Fitting a helical minibinder to an SMP-LTD domain

A phenylalanine juts from a helix in the middle of this binding site, with charged residues and histidines around it and a glycine-rich stretch of strand and loop alongside. It belongs to the target, an SMP-LTD domain-containing protein from Mycobacteriaceae. Every structure and every verdict on binding here comes from computation, not experiment.

Target sequence: MAVQPQHEYMSYEEFGRRFFEVAVSEERVADAIGGIAGEAFDMGPIAQGPGGLAKVTARVQIKHPVVARTLGEEITFAIRIPLEIDMTLDLRIDRPRFMVFGEINLTATARAAHPLLLVIDVKTPRSSDIAIHVTSSSIRAELLRIVANVDGEIRRFIAHHVAGEINGADAKVIDIGTRIASAWTGV

Starting binder sequence: SNYTEEEIKEYKRLKKENREAMDIYFERLSEYFKAKKKLNKSGNGGDEELKKEYEKKKKEMEKAKKEWNEARTKYQDLEIELKAKE

The predicted pose of the binder on its target:
């Protein structure tokens, strides 16, 4: 009867892939970009209608990202970022206010980079990645038309804002070499 | 109704001016939010330099917003006028 090894050995390539799978979890990606969730921000007032007499203000709240990982040749992530938008329409005679919901749908790829970096490469947000959900059953038809007239501008601003926040997030890059080195500094 | 060559030129000009003013506003608004964040992080607002920067970015943002709303109104008014001729 042959003696079985105490451990199941694997190739260095298999170990590296396993390391990436363990290191880059859905939770870690969500936390790495989670800093975009925070205080609401205002956009507008935006002039609307004949003579610019109507005003539209959007107060946007970005919620915490939800991440789904897909394993394969590359480790990829589908990132859904919920939005709550508090719309105020100043029509001079009336000032309706209502909530609109939406989402940002992004993709990211886990990458290895020199010298020994683990990088979460998030695709730059575009306005086409943003959906704003408004239906005739959720608001009056005249308000729906007003939202449709500013929808593109709101989506473009949100994409611009989120791109700036994501590009500034330090947690998208993990220096594995530094982490290994720091494990020995306490000696 | 057919649009004149002059009407088409003016529509394209106003559309371009609206887009340019909007892009400036988005940049100034982002700068304003950054300055506001820095001021809020300084605690009780004792840093006079940060307060000056915040007020400067706020004024620049408000100016860009006004200019965009003016360009947007001109563009939309012409668009409404032209669509009424269809």
């Amino acid at each position: 009867m042959a003696v079985q090894p105490q451990h199941e050995y694997m190739s260095y390539e298999e170990f590296g892939r396993r390391f990436f799978e363990v290191a880059v979890s859905e939770e870690r990606v969500a936390d790495a970009i989670g800093g975009i969730a925070g205080e609401a921000f205002d956009m507008g007032p935006i002039a609307q209608g004949p003579g610019g007499l109507a005003k539209v203000t959007a107060r946007v709240q970005i919620k915490h990202p939800v991440v789904a990982r897909t394993l394969g040749e590359e480790i990829t992530f589908a990132i859904r970022i919920p939005l709550e938008i508090d719309m105020t329409l100043d029509l001079r005679i009336d000032r309706p206010r209502f909530m609109v919901f939406g989402e940002i749908n992004l993709t990211a790829t886990a990458r290895a980079a020199h010298p020994l970096l683990l990088v979460i490469d998030v695709k730059t947000p575009r306005s086409s990645d943003i959906a704003i959900h408004v239906t005739s059953s959720s608001i009056r038809a005249e308000l729906l038309r007003i939202v449709a007239n500013v929808d593109g501008e709101i989506r473009r601003f949100i994409a611009h804002h989120v791109a700036g926040e994501i590009n500034g997030a330090d947690a998208k890059v993990i220096d594995i070499g530094t982490r290994i080195a720091s494990a020995w500094t306490g000696v | 109704s057919n649009y004149t060559e002059e009407e088409i030129k003016e529509y394209k000009r106003l559309k371009k001016e609206n887009r340019e003013a909007m892009d400036i506003y988005f940049e100034r608004l982002s700068e304003y939010f950054k300055a506001k964040k820095k001021l809020n992080k300084s605690g009780n607002g004792g840093d006079e330099e940060l307060k000056k920067e915040y007020e400067k970015k706020k004024k620049e943002m408000e100016k860009a917003k006004k200019e965009w709303n003016e360009a947007r109104t001109k563009y939309q008014d012409l668009e409404i006028e032209l669509k009424a001729k269809e």

The binder has 86 residues and meets the target with two helices. Each mutant is made from, and compared with, the template: the best design so far, initially the starting binder.

Problem. On the binder's first helix, Met22 rests against target Glu153, and Phe33 against target Phe41 and Phe157. What happens with glutamate in place of Met22 and tryptophan in place of Phe33?

Solution. Predicted affinity increases, and this mutant becomes the template. Glu22 forms a salt bridge with target Arg156, despite lying near the like charge of Glu153. Trp33 lies against target Phe41 and Asp42, and binder Gln76 gains a hydrogen bond to target Gln48. This mutant alone cannot separate the two changes.

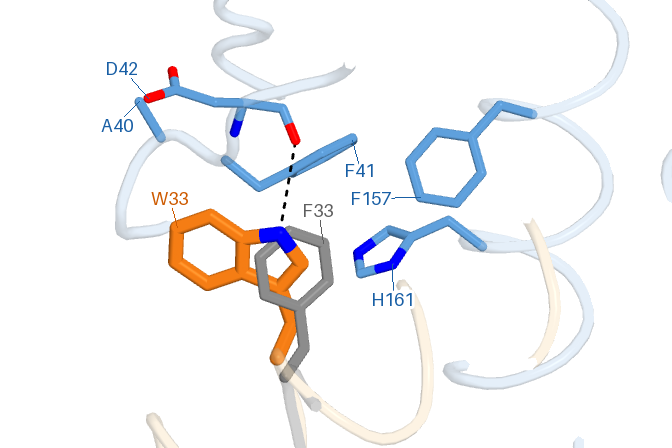
Tryptophan (orange) in place of Phe33 (gray), with target residues including Phe41, Asp42 and Phe157 in blue. Here and below, any dashes link polar atoms that lie close in one sampled model; only those that persist from model to model count as bonds in the text.

Problem. Binder Lys37 has no lasting target contact in this template, while Gln76, on the second helix, hydrogen-bonds to target Gln48 and the Gly49 backbone. What follows from tyrosine in place of Lys37 and serine in place of Gln76?

Solution. Predicted binding is much weaker, so the template stands. Neither new residue holds a contact, and the first helix loses contacts with target Met43 and Gly44 while gaining others with Arg156 and His160. Serine is probably too short to make glutamine's bonds, though the tyrosine may share the blame.

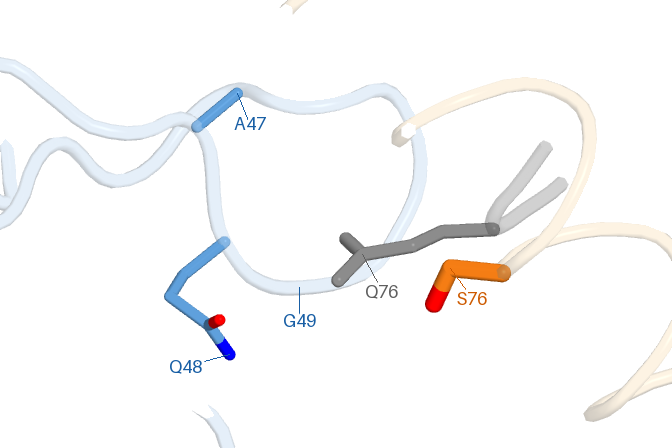
Serine in place of Gln76, beside target Ala47, Gln48 and Gly49.

Problem. Binder Trp33 touches target Phe41 and Asp42. How does a mutant with phenylalanine in place of Trp33 fare?

Solution. Predicted affinity is about the same, and Trp33 stays. Phe33 settles against target Phe157, His160 and His161, so either ring appears to find partners. Since this mutant retains Glu22, that glutamate probably accounts for the earlier gain.

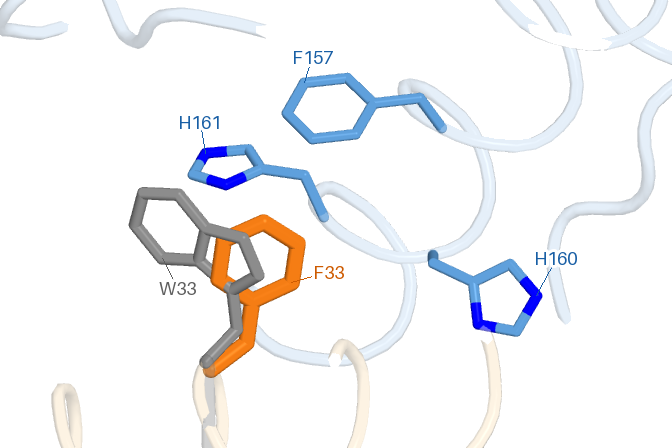
Phenylalanine in place of Trp33, with the old binder laid onto the new pose, near target Phe157, His160 and His161.

Problem. Arg72, on the binder's second helix, lies against target Ile46, hydrogen-bonds to Gln48 and the Ala47 backbone, and forms a salt bridge with Glu153. What does phenylalanine in place of Arg72 do?

Solution. The change is expected to hurt badly and is dropped. No reliable bound arrangement emerges. A likely reason is that phenylalanine offers bulk but neither the positive charge nor the hydrogen-bond donors of arginine.

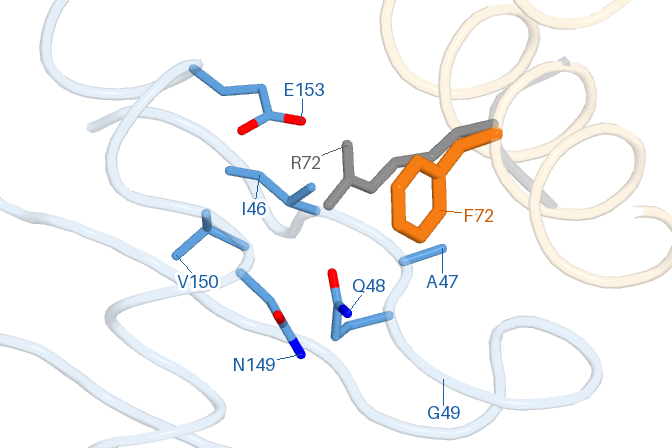
Phenylalanine in place of Arg72, overlaid on the template's pose near target Ile46, Ala47, Gln48 and Glu153.

Problem. Next along the binder, Thr73 sits against target Gly51 and Gly52. What about tyrosine in place of Thr73?

Solution. This mutant is predicted to bind far worse, so Thr73 remains. Its position on the target is uncertain. Glycines let a helix approach closely, which plausibly leaves too little room for a large ring.

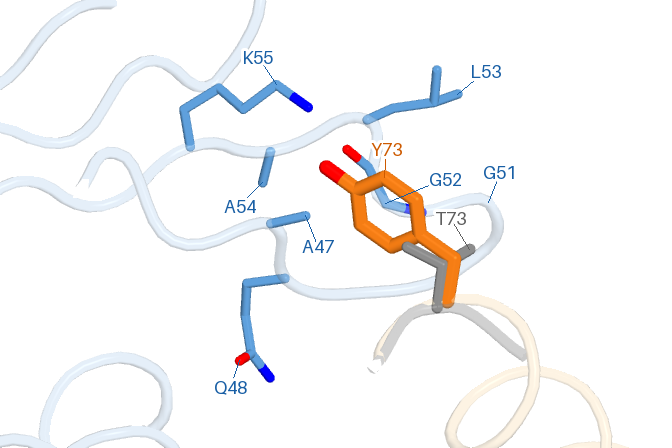
Tyrosine in place of Thr73, overlaid on the template's pose near target Gly51, Gly52 and Leu53.

Problem. Binder Glu22 pairs with target Arg156 near Glu153, and binder Lys37 has no steady partner. What results from valine in place of Glu22 and glutamate in place of Lys37?

Solution. Predicted affinity decreases sharply, and neither change is kept. The complex cannot be modelled with confidence. Valine cannot form the salt bridge, and Glu37 might repel target Glu165, which pairs with Lys37 in the starting design. Either or both could be responsible.

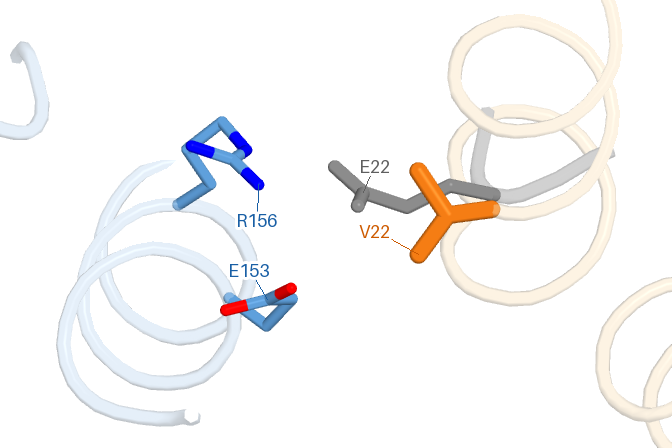
Valine in place of Glu22, overlaid on the template's pose near target Glu153 and Arg156.

Problem. Ser30, on the binder's first helix, hydrogen-bonds to target His160, while Lys37 remains unpaired. What is the effect of valine in place of Ser30 and methionine in place of Lys37?

Solution. Predicted affinity is far lower, and the template is unchanged. There is no dependable pose to inspect. Losing serine's hydroxyl may matter, as may valine's branched shape, but the methionine's part is unknown.

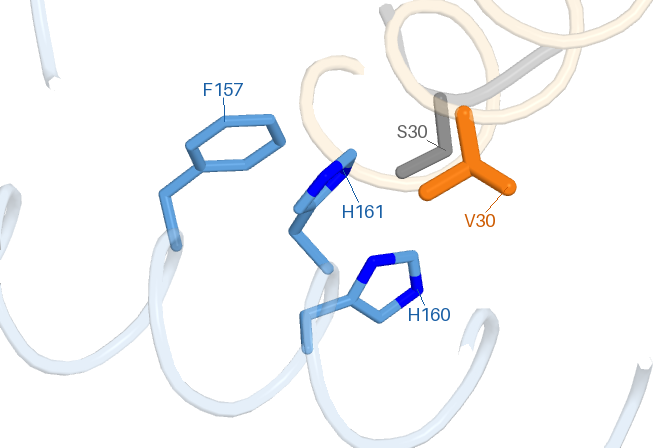
Valine in place of Ser30, overlaid on the template's pose near target Phe157, His160 and His161.

Problem. Lys65, on the binder's second helix, lies over target Gly44 and Pro45 and hydrogen-bonds to the Gly44 backbone. How does leucine in place of Lys65 compare?

Solution. Predicted binding is stronger, and Leu65 joins the template. Leucine covers the same residues without the hydrogen bond. This patch probably suits a nonpolar side chain, which avoids the cost of drawing a charge partly out of water.

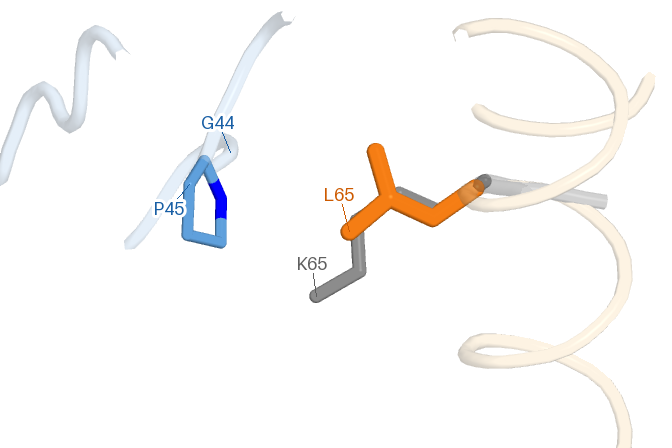
Leucine in place of Lys65, beside target Gly44 and Pro45.

Problem. Leu29, on the binder's first helix, touches target Met43 and Phe157. What comes of tryptophan in place of Leu29?

Solution. The mutant is predicted to bind better and becomes the template. Trp29 nestles against target Phe41, Phe157 and His161 and hydrogen-bonds to the Asp42 backbone. Binder Trp33 also reaches target His161, while binder Phe26 leaves target Met43. Tryptophan likely suits this spot because its broad ring spans strand and helix while offering an NH donor.

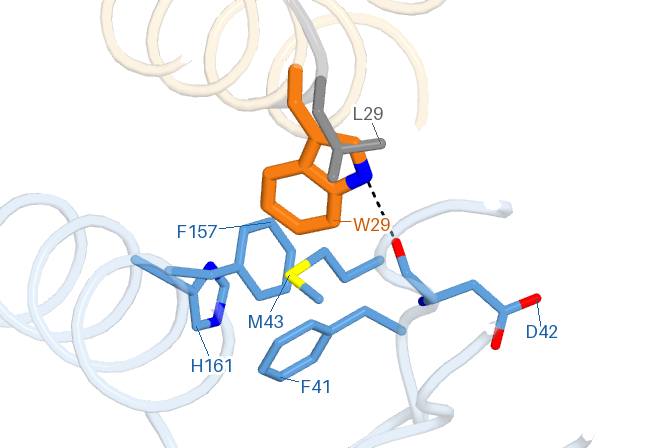
Tryptophan in place of Leu29, among target Phe41, Asp42, Met43, Phe157 and His161.

Problem. Ser42, on the binder's first helix, makes no lasting contact with the target. What happens with asparagine in place of Ser42?

Solution. Predicted binding is essentially unchanged, and Ser42 stays. Asparagine finds no partner either, presumably because the position is too far from the target.

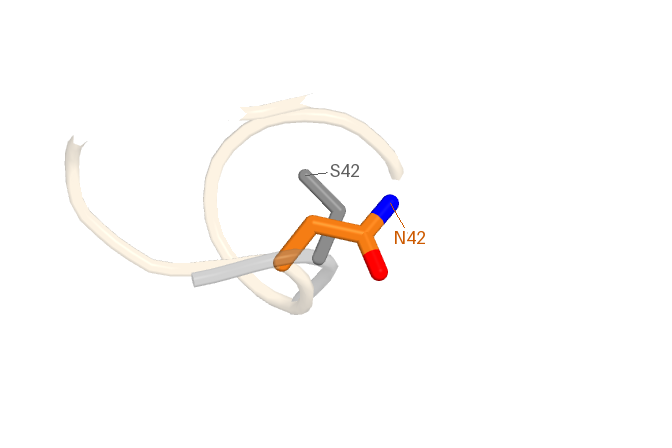
Asparagine in place of Ser42, with no target residue close enough to draw.

Problem. Binder Arg19 leans on target Arg156, bringing like charges together. What does tyrosine in place of Arg19 do?

Solution. Predicted affinity holds about level, so the template keeps Arg19. Tyrosine also rests on Arg156, without the like charge. Any repulsion may be small to begin with, perhaps screened by water.

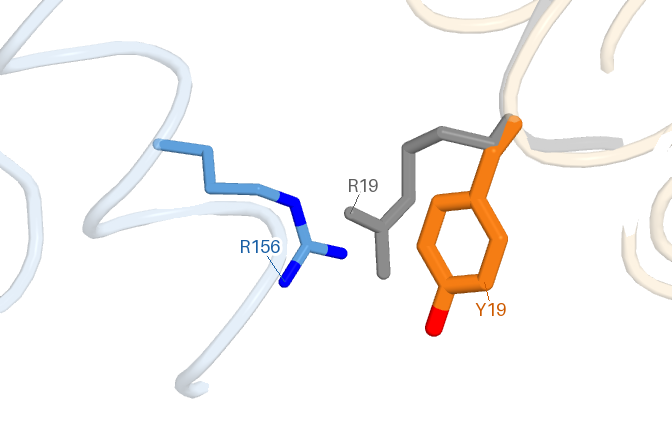
Tyrosine in place of Arg19, beside target Arg156.

Problem. In the current template, binder Lys37 forms a salt bridge with target Glu165. How does arginine in place of Lys37 fare?

Solution. The mutant is predicted to bind about equally well, and Lys37 is retained. Arginine makes the same bridge, suggesting that either positive side chain serves.

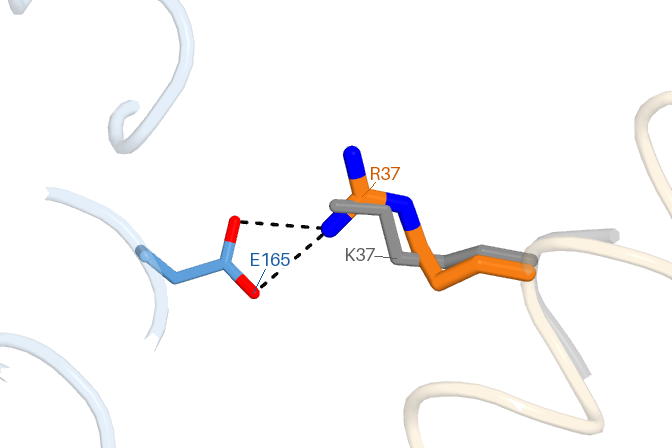
Arginine in place of Lys37, beside target Glu165.

Problem. Binder Leu65 covers target Gly44 and Pro45. What follows from valine in place of Leu65?

Solution. The change is expected to make little difference, and Leu65 stays. Valine touches only Gly44, while binder Phe26 and Trp68 pick up target Met43 and binder Arg72 loses its packing against target Glu153. Nonpolar character may matter more here than reach.

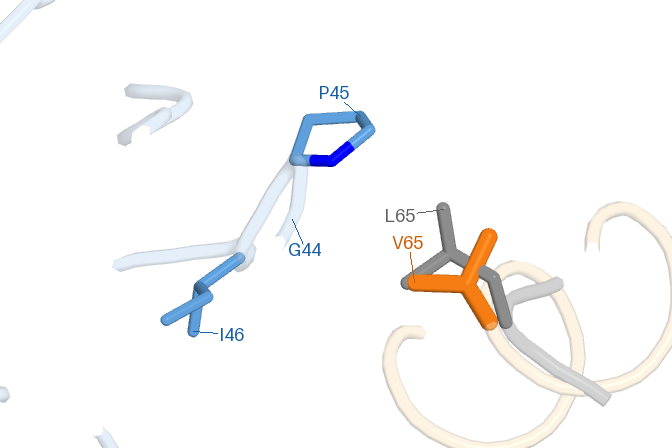
Valine in place of Leu65, near target Gly44, Pro45 and Ile46.

Problem. Binder Lys37 pairs with target Glu165. Asn69, on the second helix, hydrogen-bonds to the backbone of target Pro45 and Ala47 and touches Ile46 and Ala47. What about asparagine in place of Lys37 and methionine in place of Asn69?

Solution. Predicted affinity is lower, and both changes are dropped. Asn37 loses the salt bridge, and Met69 keeps the packing but not the hydrogen bonds. Binder Tyr25 also loses its bond to target Gly44, and Leu65 its hold on Gly44 and Pro45. The missing polar contacts probably contribute, though neither change is isolated.

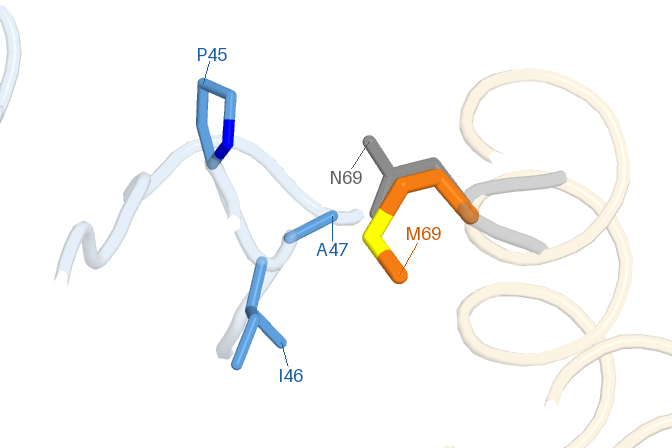
Methionine in place of Asn69, beside target Pro45, Ile46 and Ala47.

Problem. Binder Tyr25 hydrogen-bonds to the target backbone at Gly44, as Asn69 does at Pro45 and Ala47. What results from histidine in place of Tyr25 and isoleucine in place of Asn69?

Solution. Predicted binding is far weaker, and the template stands. The mutant cannot be placed reliably. Histidine is shorter than tyrosine and isoleucine's side chain cannot hydrogen-bond, so either could loosen the grip on the target backbone.

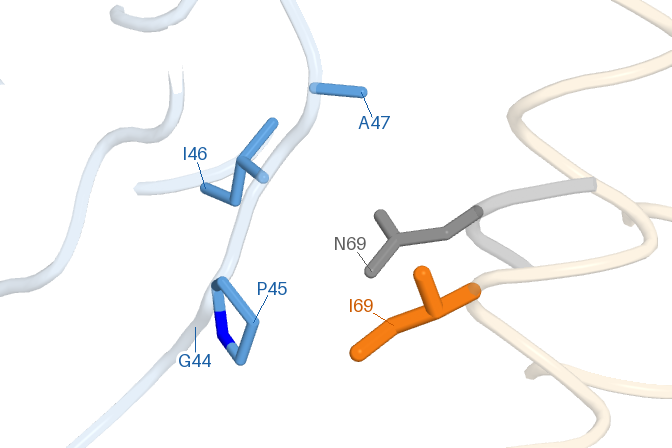
Isoleucine in place of Asn69, overlaid on the template's pose near target Gly44, Pro45, Ile46 and Ala47.

The best design overall carries Glu22, Trp29, Trp33 and Leu65. Its interface is modelled with confidence, and its predicted affinity is far higher than the starting binder's.

Final binder sequence: SNYTEEEIKEYKRLKKENREAEDIYFERWSEYWKAKKKLNKSGNGGDEELKKEYEKKKKEMEKALKEWNEARTKYQDLEIELKAKE

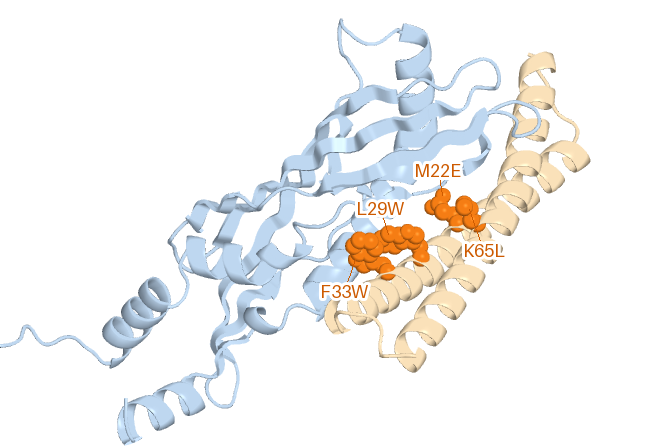
The final complex, with the target pale blue, the binder pale orange and side chains that differ from the start as orange spheres.

On the binder's first helix, the predictions favor aromatic rings flanked by complementary charges. Tryptophan at 29 fits among target Phe41, Phe157 and His161, with binder Phe26 alongside and either tryptophan or phenylalanine at 33. Glutamate at 22 meets target Arg156, and lysine or arginine at 37 meets target Glu165. Binder positions 19 and 42 tolerate the changes tried.

On the second helix, they favor leucine or valine at 65 over target Gly44, arginine at 72 for target Gln48 and Glu153, and a small residue such as threonine at 73 against the glycine loop. The binder's hydrogen-bonding Tyr25, Ser30, Asn69 and Gln76 also seem worth keeping, though each is changed only alongside another residue. The predictions argue against crowding the glycine loop with a large ring, and against trading the binder's salt bridges and hydrogen bonds for nonpolar bulk, with position 65 as the exception.